Client: My target is a helix-turn-helix protein from Pseudomonadota, possibly just one domain: MGRTAARLLHQMLHGMPSSGTHILIPPDAVNVQALSLHQPLGNPYVMQAMLFIRQYACQGIKTAQVAAYVGVSRSSLESHFRKARGCSVHDEILRFKLVAAASGLEKTDSAIAEIARDCGFKSAQYLHTVFRREFGCTPGEYRST

My starting binder is an antibody Fv: VH: QVQLQESGPGLVKPSETLSLTCTVSGFSMDDYRFHWVRQAPGKGLEWLGVIGLFRFIFYNTPFTSRLTISVDTSKNQFSLKLSSVTAADTAVYYCAREDKTIIAHWGQGTLVTVSS VL: EIVLTQSPDFQSVTPKEKVTITCRASQSVRKKFHWYQQKPDQSPKLLIKHAGSHLSGIPSRFSGSGSGTDFTLTINSLEAEDAATYYCQQTRFFSSTFGQGTKLEIK

Structure prediction before any mutation:
């Protein structure tokens, strides 16, 4: 009778292009736990959203897909998210993508443009801009140290 | 010119929330990441967390359930709240500014004692 | 979690001697690794960044080396003012860990 989160996820993934199959996965224990997954949020929607974002951020997901997975409206999810996290759903997606990009910079010799595509960024220039603004260094600086 | 200064209660009761504020001056907060680090008496440095330019937060794993870091740029401040404290949370607490991935500017530290 | 283990925990040393402090990371941190000096009742002071990069205002007797998991701080000719506690730090993936510290005392 009722629909499950697993069915919604299956429908969303089957509608997504297969490009970006070489998506870089963030380090397990360090980055995911450092991103406050274990914070006492008290909100199951935010917990579900964080799990979905952790899994699929680099596949180019948008806030609408996260809200659909959780089973609430975009505005409802953003309200819960802002109360619990102090940031938007988009910002959290971006944070996971940036951590994945850092992993790719360390583990591969891939060009910045390739890392941007693999992490679901729309361009190398956008990756460079947001990486520098968030972390205070460029992707190149991060790689060389 | 660059200055960071910790402030808050020096004494906190067990099970309560430790609350500290770092007031900064001499620079724009929008350009930097900010850290909290603590040091129990006679012990080493323990990194607590960092808040970034888009206010992304990274916490040290043991503290993810109890620690909240926040920022108020209109007041030139960032803050720490540590809930459910015990005597093990007695420490000198430092705030610090990161310069190009490196922590180079530190506050003077403030001692917080957790005691009944 | 990346654990940093320093050696030794404590060392009593004679002025003018060469002192070596080591730090081992539980997994690679590449060169995202730094050394700090802390004197009693003072805030930590950055000595070496990125494993071995020299900083303006730091005496040349301090040097660092290493990459990956094994790192060394060397004080080539110890001065009395170098009596302090020394900490290693890693900063991989925008988070951080400190080593447990190495206390140097002058004999």
């Amino acid at each position: 009778m009722g629909r499950t989160a697993a069915r919604l996820l299956h429908q969303m993934l089957h509608g997504m292009p297969s490009s970006g199959t070489h998506i870089l996965i963030p380090p397990d224990a360090v980055n995911v736990q450092a991103l406050s997954l274990h914070q006492p949020l008290g909100n199951p929607y935010v917990m579900q959203a964080m799990l979905f974002i952790r899994q699929y951020a680099c596949q180019g997901i948008k806030t609408a897909q996260v809200a659909a997975y959780v089973g609430v409206s975009r505005s409802s999810l953003e309200s819960h998210f802002r109360k619990a996290r102090g940031c938007s759903v988009h910002d959290e997606i971006l944070r996971f993508k940036l951590v994945a990009a850092a992993s790719g910079l360390e583990k591969t010799d891939s060009a910045i443009a390739e890392i941007a595509r693999d992490c679901g960024f729309k361009s190398a220039q956008y990756l460079h801009t947001v990486f520098r603004r968030e972390f205070g260094c460029t992707p190149g600086e991060y790689r060389s140290t | 010119q660059v200055q960071l200064q910790e402030s808050g209660p020096g004494l906190v009761k067990p099970s309560e929330t430790l609350s500290l504020t770092c007031t900064v001056s001499g620079f724009s907060m929008d350009d930097y990441r900010f850290h909290w680090v603590r040091q129990a008496p006679g012990k080493g440095l323990e990194w607590l967390g960092v808040i970034g330019l888009f206010r992304f937060i990274f916490y040290n794993t043991p503290f993810t359930s109890r620690l909240t870091i926040s920022v108020d740029t209109s007041k030139n401040q960032f803050s720490l709240k540590l809930s459910s404290v015990t005597a093990a949370d007695t420490a000198v607490y430092y705030c610090a500014r990161e310069d190009k991935t490196i922590i180079a500017h530190w506050g003077q530290g403030t001692l917080v004692t957790v005691s009944s | 979690e990346i654990v940093l283990t320093q050696s030794p925990d404590f060392q009593s040393v004679t002025p003018k001697e060469k002192v070596t402090i080591t730090c081992r990371a539980s997994q690679s941190v590449r060169k995202k690794f730094h050394w700090y000096q802390q004197k009693p009742d003072q805030s930590p002071k950055l000595l070496i960044k990125h494993a071995g990069s020299h900083l303006s205002g730091i005496p040349s007797r301090f040097s660092g080396s290493g990459s990956g998991t094994d790192f060394t701080l060397t004080i080539n000719s110890l001065e009395a003012e170098d009596a302090a506690t020394y900490y290693c730090q890693q900063t991989r993936f925008f988070s951080s860990t400190f080593g447990q510290g190495t206390k140097l005392e002058i004999k």

What is the site like?

Consultant: Its helices present hydrophobic Leu94, Leu98, Val99, Ala102, Phe131, Phe135 and Tyr142 among charged Arg95, Glu106, Arg133 and Glu134, with Thr145 at the chain's end. Every structure and outcome here is a computed prediction, not a measurement. Numbering is sequential along each chain, and residues without a heavy-chain or light-chain label are the target's.

Client: Heavy-chain Tyr59 only grazes Ala34. Can you tell me whether Tyr59Phe damages the interface?

Consultant: No, binding is predicted to hold about level, so the starting design remains the current lead. The new ring brushes Gln33. Despite some lost light-chain contacts, the hydroxyl seems dispensable.

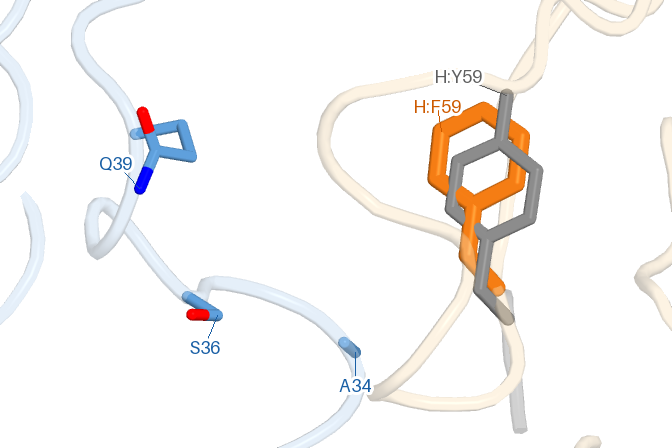
Heavy-chain Tyr59Phe, with the old side chain gray, the new one orange, and target Ala34, Ser36 and Gln39 blue. Throughout, dashed lines are the polar contacts of just the one model drawn; a bond that most other predictions lack is treated as absent in the text.

Client: Light-chain Arg30 hydrogen-bonds to the backbone of Glu106 and Arg143, while light-chain Phe94 rests against Ala102, Phe131, Phe135 and Tyr142. Would Arg30Lys with Phe94Gln disrupt binding?

Consultant: Yes, predicted binding is severely disrupted, and no reliable pose emerges. Polar glutamine probably suits that hydrophobic patch poorly, but this mutant cannot separate the two replacements.

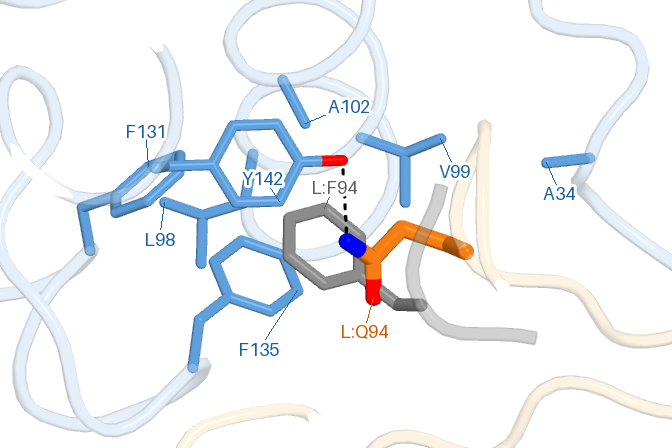
Light-chain Phe94Gln with target Ala102, Phe131, Phe135 and Tyr142.

Client: Heavy-chain Arg33 lies against Phe135, and heavy-chain Ile57 makes a backbone hydrogen bond to Arg95. Does Arg33Leu with Ile57Gln strengthen or weaken the complex?

Consultant: It greatly weakens the modelled complex, leaving the binder's placement uncertain. Losing arginine's positive charge beside an aromatic ring may matter, though either replacement could be responsible.

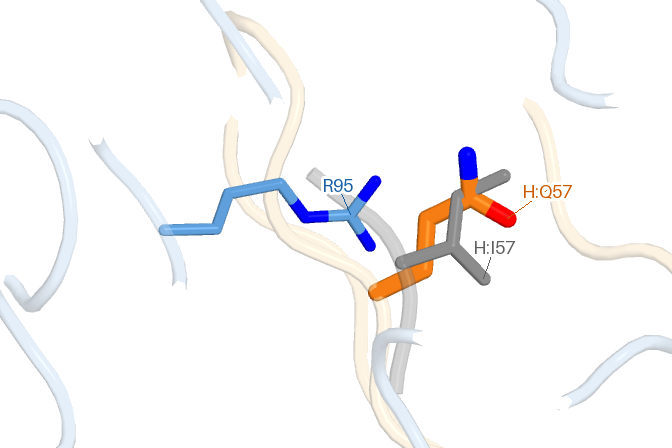
Heavy-chain Ile57Gln with target Arg95.

Client: Light-chain Phe93 touches Asn31, Ala102, Ser103 and Glu106, with a backbone hydrogen bond to Tyr142. Is binding preserved in the Phe93Ile mutant?

Consultant: Preserved and greatly improved in the prediction, making this the current lead. Isoleucine keeps the hydrogen bond and Ala102 contact, and nestles against Phe131, Phe135 and Tyr142. The smaller, branched side chain apparently fits this aromatic cluster better. Heavy-chain Leu53 also gains a backbone bond with Glu134, while light-chain Phe94 trades Phe131 for Val99.

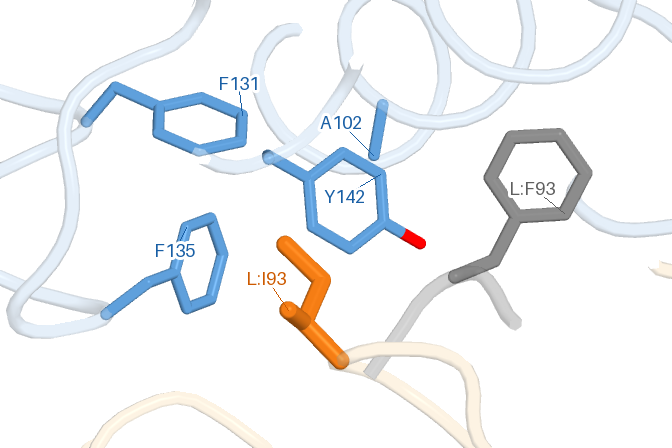
Light-chain Phe93Ile, the old binder laid onto the new pose, with target Ala102, Phe131, Phe135 and Tyr142.

Client: Heavy-chain Leu53 touches Arg133 and Glu134, and heavy-chain Phe56 spans Asp91, Leu94, Arg95, Leu98 and Glu134. Does Leu53Met with Phe56Tyr do anything to binding at all?

Consultant: Yes, it sharply weakens predicted binding. The pose shifts, methionine finds no stable contact, and tyrosine keeps only Arg95 and Glu134. A hydroxyl may be unwelcome beside the target's leucines, but its effect is not isolated.

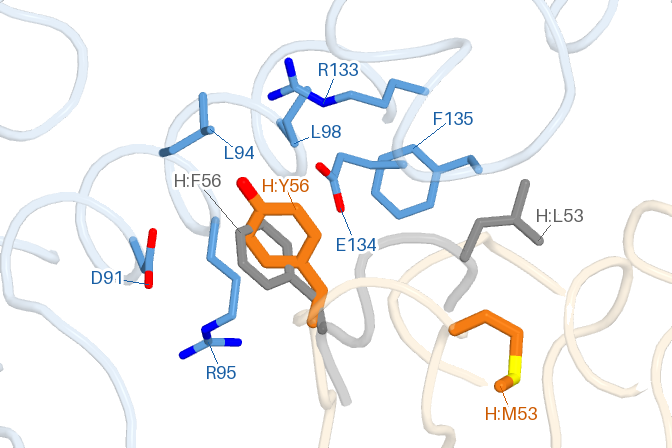
Heavy-chain Leu53Met and Phe56Tyr with target Leu94, Arg95, Leu98, Arg133 and Glu134.

Client: Light-chain Arg92 leans on Glu106. Can you tell me whether Arg92Asp damages the interface?

Consultant: Yes, binding is expected to suffer badly. Aspartate merely skims Tyr142, and the backbone bonds from light-chain Ile93 to Tyr142 and heavy-chain Phe56 to Glu134 disappear. Glu106 plausibly repels the new negative charge, and its new salt bridge with light-chain Lys32 does not compensate.

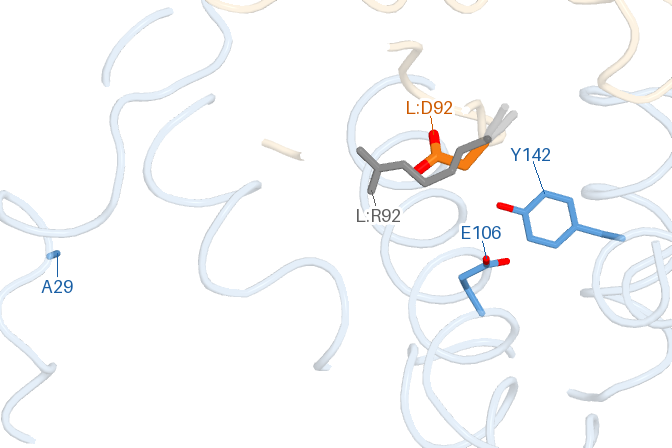
Light-chain Arg92Asp with target Ala29, Glu106 and Tyr142.

Client: Heavy-chain Phe54 contacts Arg133, heavy-chain Phe56 covers Leu94 and Leu98, and both make backbone hydrogen bonds to Glu134. Would Phe54Val with Phe56Pro disrupt binding?

Consultant: Yes, computed binding falls steeply, with no trustworthy pose. Two large side chains shrink together, and proline restricts the backbone and removes an amide hydrogen. Any of these could unsettle the loop.

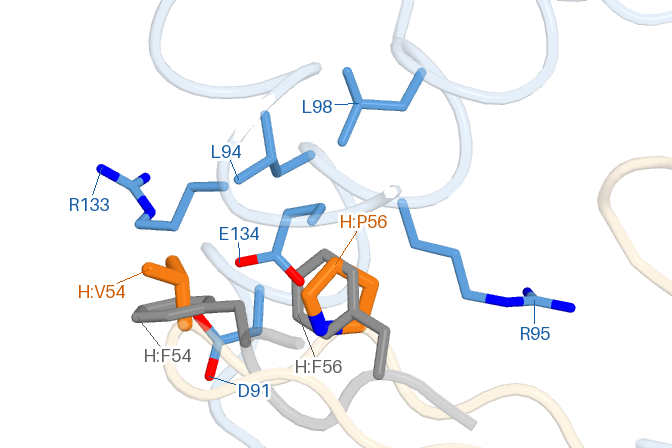
Heavy-chain Phe54Val and Phe56Pro with target Leu94, Leu98, Arg133 and Glu134.

Client: Heavy-chain Thr101, in CDR-H3, meets Tyr142. Does Thr101Leu strengthen or weaken the complex?

Consultant: It strengthens the predicted complex and joins light-chain Phe93Ile in the current lead. Leucine still meets Tyr142, probably offering the ring more nonpolar surface. Heavy-chain Leu53 now reaches Phe135, and heavy-chain Lys100 reaches Gly136.

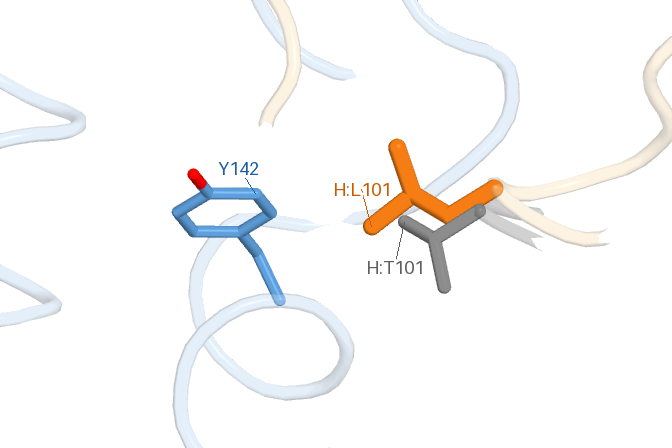
Heavy-chain Thr101Leu with target Tyr142.

Client: Heavy-chain Phe56 still sits among Asp91, Leu94, Arg95, Leu98 and Glu134. Is binding preserved in the Phe56Trp mutant?

Consultant: No, predicted binding is reduced. Tryptophan keeps all those neighbours except Asp91, and heavy-chain Lys100 loses Gly136. The larger ring may fit the space less comfortably.

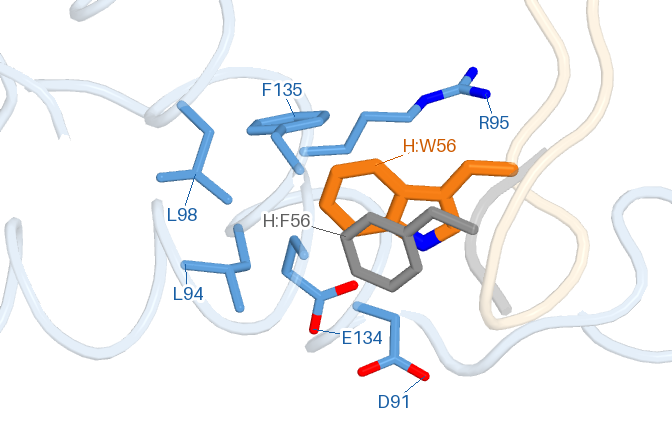
Heavy-chain Phe56Trp with target Asp91, Leu94, Arg95, Leu98 and Glu134.

Client: Returning to heavy-chain Arg33, against Phe135, does Arg33Pro do anything to binding?

Consultant: Yes, it greatly weakens modelled binding. Proline hardly reaches Phe135, and heavy-chain Leu53 loses that ring too, although new contacts form elsewhere. Arginine's long reach from CDR-H1 seems important.

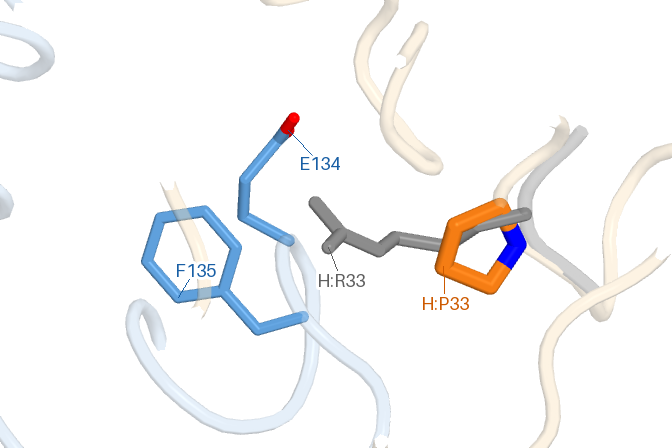
Heavy-chain Arg33Pro with target Glu134 and Phe135.

Client: Heavy-chain Leu53 and Phe54 both touch Arg133 and Glu134. The leucine also contacts Phe135 and shares a backbone hydrogen bond with Glu134. Can you tell me whether Leu53Pro with Phe54Leu damages the interface?

Consultant: No, the pair is predicted to benefit binding, and both enter the current lead. Proline touches only Glu134, while the new leucine contacts Arg133 and Glu134 and makes a backbone bond to the latter. The light chain gains hydrogen bonds to Arg143 and Thr145, though the binder loses salt bridges with Asp109 and Glu141. CDR-H2 may settle into a more suitable shape, but neither replacement can take sole credit.

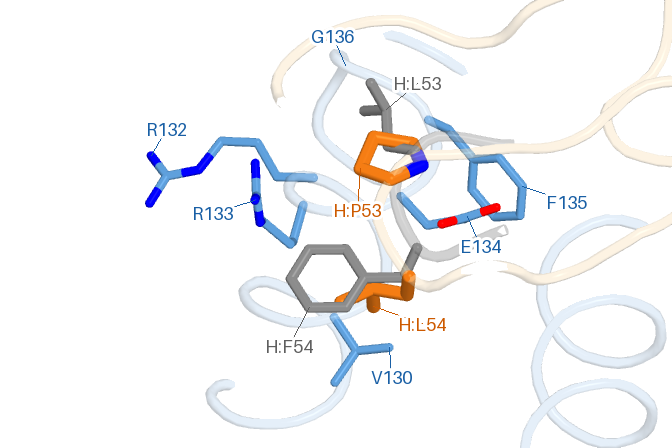
Heavy-chain Leu53Pro and Phe54Leu with target Arg133, Glu134 and Phe135.

Client: Light-chain Arg30 bonds to the backbone of Glu106 and Arg143. Would Arg30Lys alone disrupt binding?

Consultant: No, predicted binding looks undisturbed, and the current lead stays. Lysine keeps only the Arg143 bond, so the other seems expendable. This points to light-chain Phe94Gln as the trouble in the earlier pair, although the surrounding design has since changed.

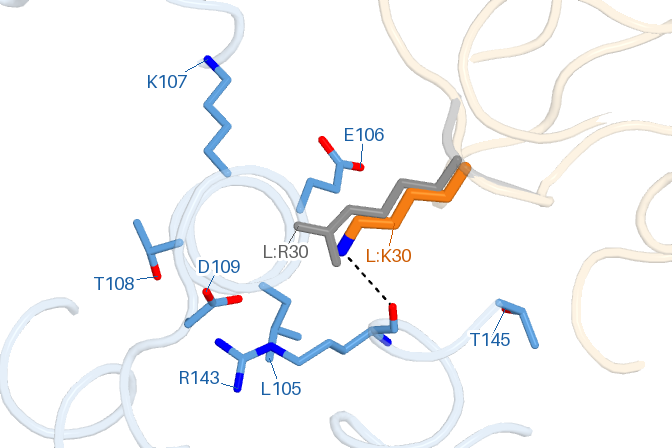
Light-chain Arg30Lys with target Glu106, Asp109 and Arg143.

Client: Histidine would put a ring where heavy-chain Arg33 meets Phe135. Does Arg33His strengthen or weaken the complex?

Consultant: It weakens the computed complex drastically, leaving no dependable pose. Histidine is shorter and mostly uncharged, so it probably cannot reproduce arginine's contact.

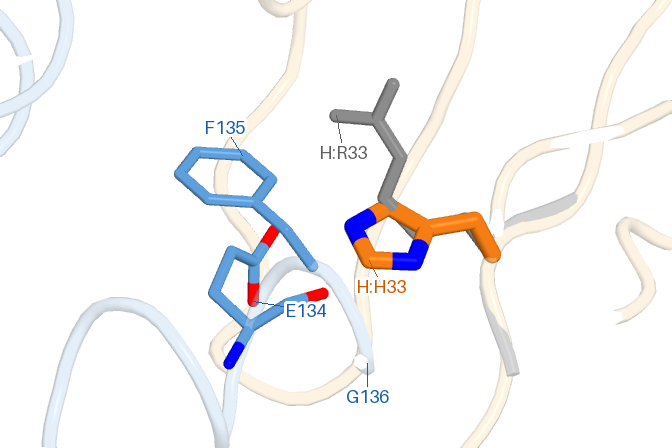
Heavy-chain Arg33His, laid onto the earlier design's pose, with target Glu134, Phe135 and Gly136.

Client: Heavy-chain Phe56 now contacts Asp91, Leu94, Leu98 and Glu134. Is binding preserved in the Phe56His mutant?

Consultant: No, it is predicted to drop. Histidine touches Arg95 and Glu134 but leaves both leucines. Taken with the tryptophan mutant, this suggests a preference for a nonpolar ring of phenylalanine's size.

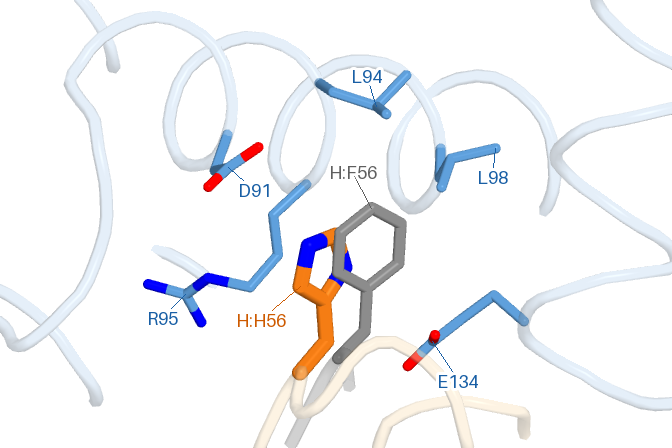
Heavy-chain Phe56His with target Asp91, Leu94, Arg95, Leu98 and Glu134.

Client: Light-chain Lys32 lies along Tyr142 and Thr145, hydrogen-bonding to their backbone. Does Lys32Arg do anything to binding at all?

Consultant: Not really, it is neutral in the prediction and is not carried forward. One backbone-to-backbone bond with Thr145 goes, but arginine keeps the other contacts, presumably because it is also a long, positive hydrogen-bond donor.

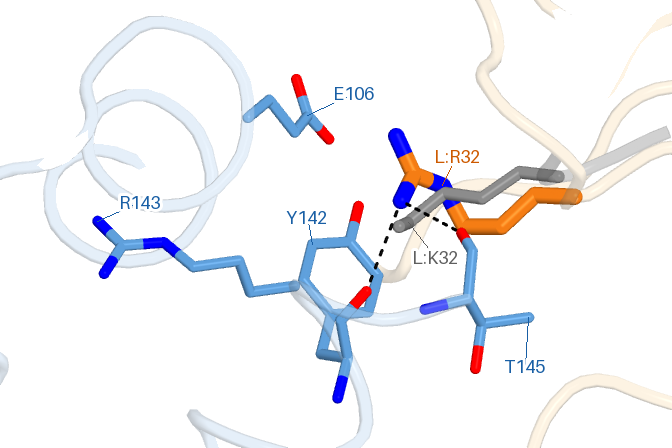
Light-chain Lys32Arg with target Tyr142, Arg143 and Thr145.

Client: Given light-chain Arg30's bonds to Glu106 and Arg143, can you tell me whether Arg30Phe damages the interface?

Consultant: No, binding is expected to hold, leaving the current lead unchanged. Phenylalanine gives up both bonds and rests on Glu106. Heavy-chain Leu101 gains Phe135 and Cys137, while light-chain Ile93 trades Phe135 for Ser103. The new packing may offset the losses.

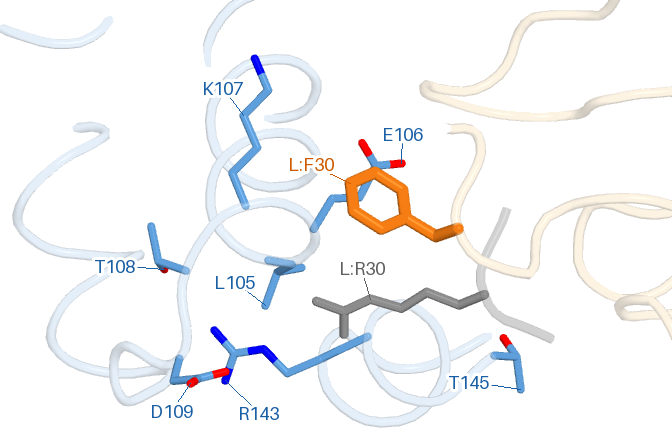
Light-chain Arg30Phe with target Glu106, Asp109 and Arg143.

Client: Which design comes out best overall?

Consultant: The one combining light-chain Phe93Ile with heavy-chain Leu53Pro, Phe54Leu and Thr101Leu. Its interface is confidently modelled, and it is predicted to bind far better than the starting design.

Its sequence is: VH: QVQLQESGPGLVKPSETLSLTCTVSGFSMDDYRFHWVRQAPGKGLEWLGVIGPLRFIFYNTPFTSRLTISVDTSKNQFSLKLSSVTAADTAVYYCAREDKLIIAHWGQGTLVTVSS VL: EIVLTQSPDFQSVTPKEKVTITCRASQSVRKKFHWYQQKPDQSPKLLIKHAGSHLSGIPSRFSGSGSGTDFTLTINSLEAEDAATYYCQQTRIFSSTFGQGTKLEIK

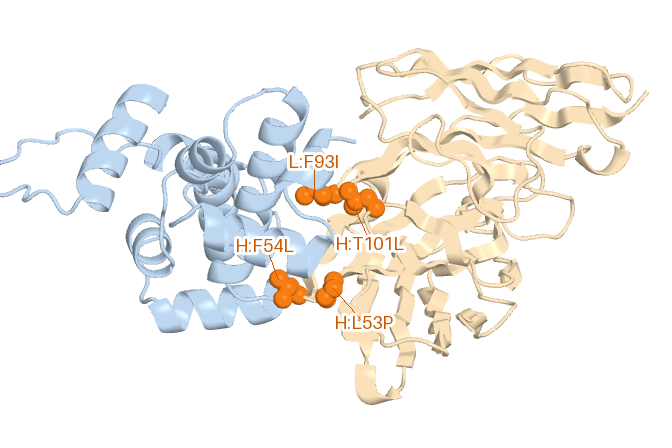
The whole final complex, target pale blue and binder pale orange, with side chains that differ from the start as orange spheres.

Client: So what does this target want from a binder?

Consultant: The predictions favor well-fitted hydrophobic side chains over Val99, Ala102, Phe135 and Tyr142: isoleucine at light-chain 93, leucine at heavy-chain 101 and probably phenylalanine at light-chain 94. They favor phenylalanine at heavy-chain 56 against Leu94 and Leu98, with heavy-chain Pro53 and Leu54 together beside Glu134. Two arginines appear important, heavy-chain Arg33 on Phe135 and light-chain Arg92 in a salt bridge with Glu106.

The edges look more forgiving. Light-chain 30 accepts lysine or phenylalanine, light-chain 32 arginine, and heavy-chain 59 phenylalanine, all without predicted gain. The predictions argue against shortening heavy-chain Arg33, putting a larger or more polar ring at heavy-chain 56, or placing a negative charge at light-chain 92.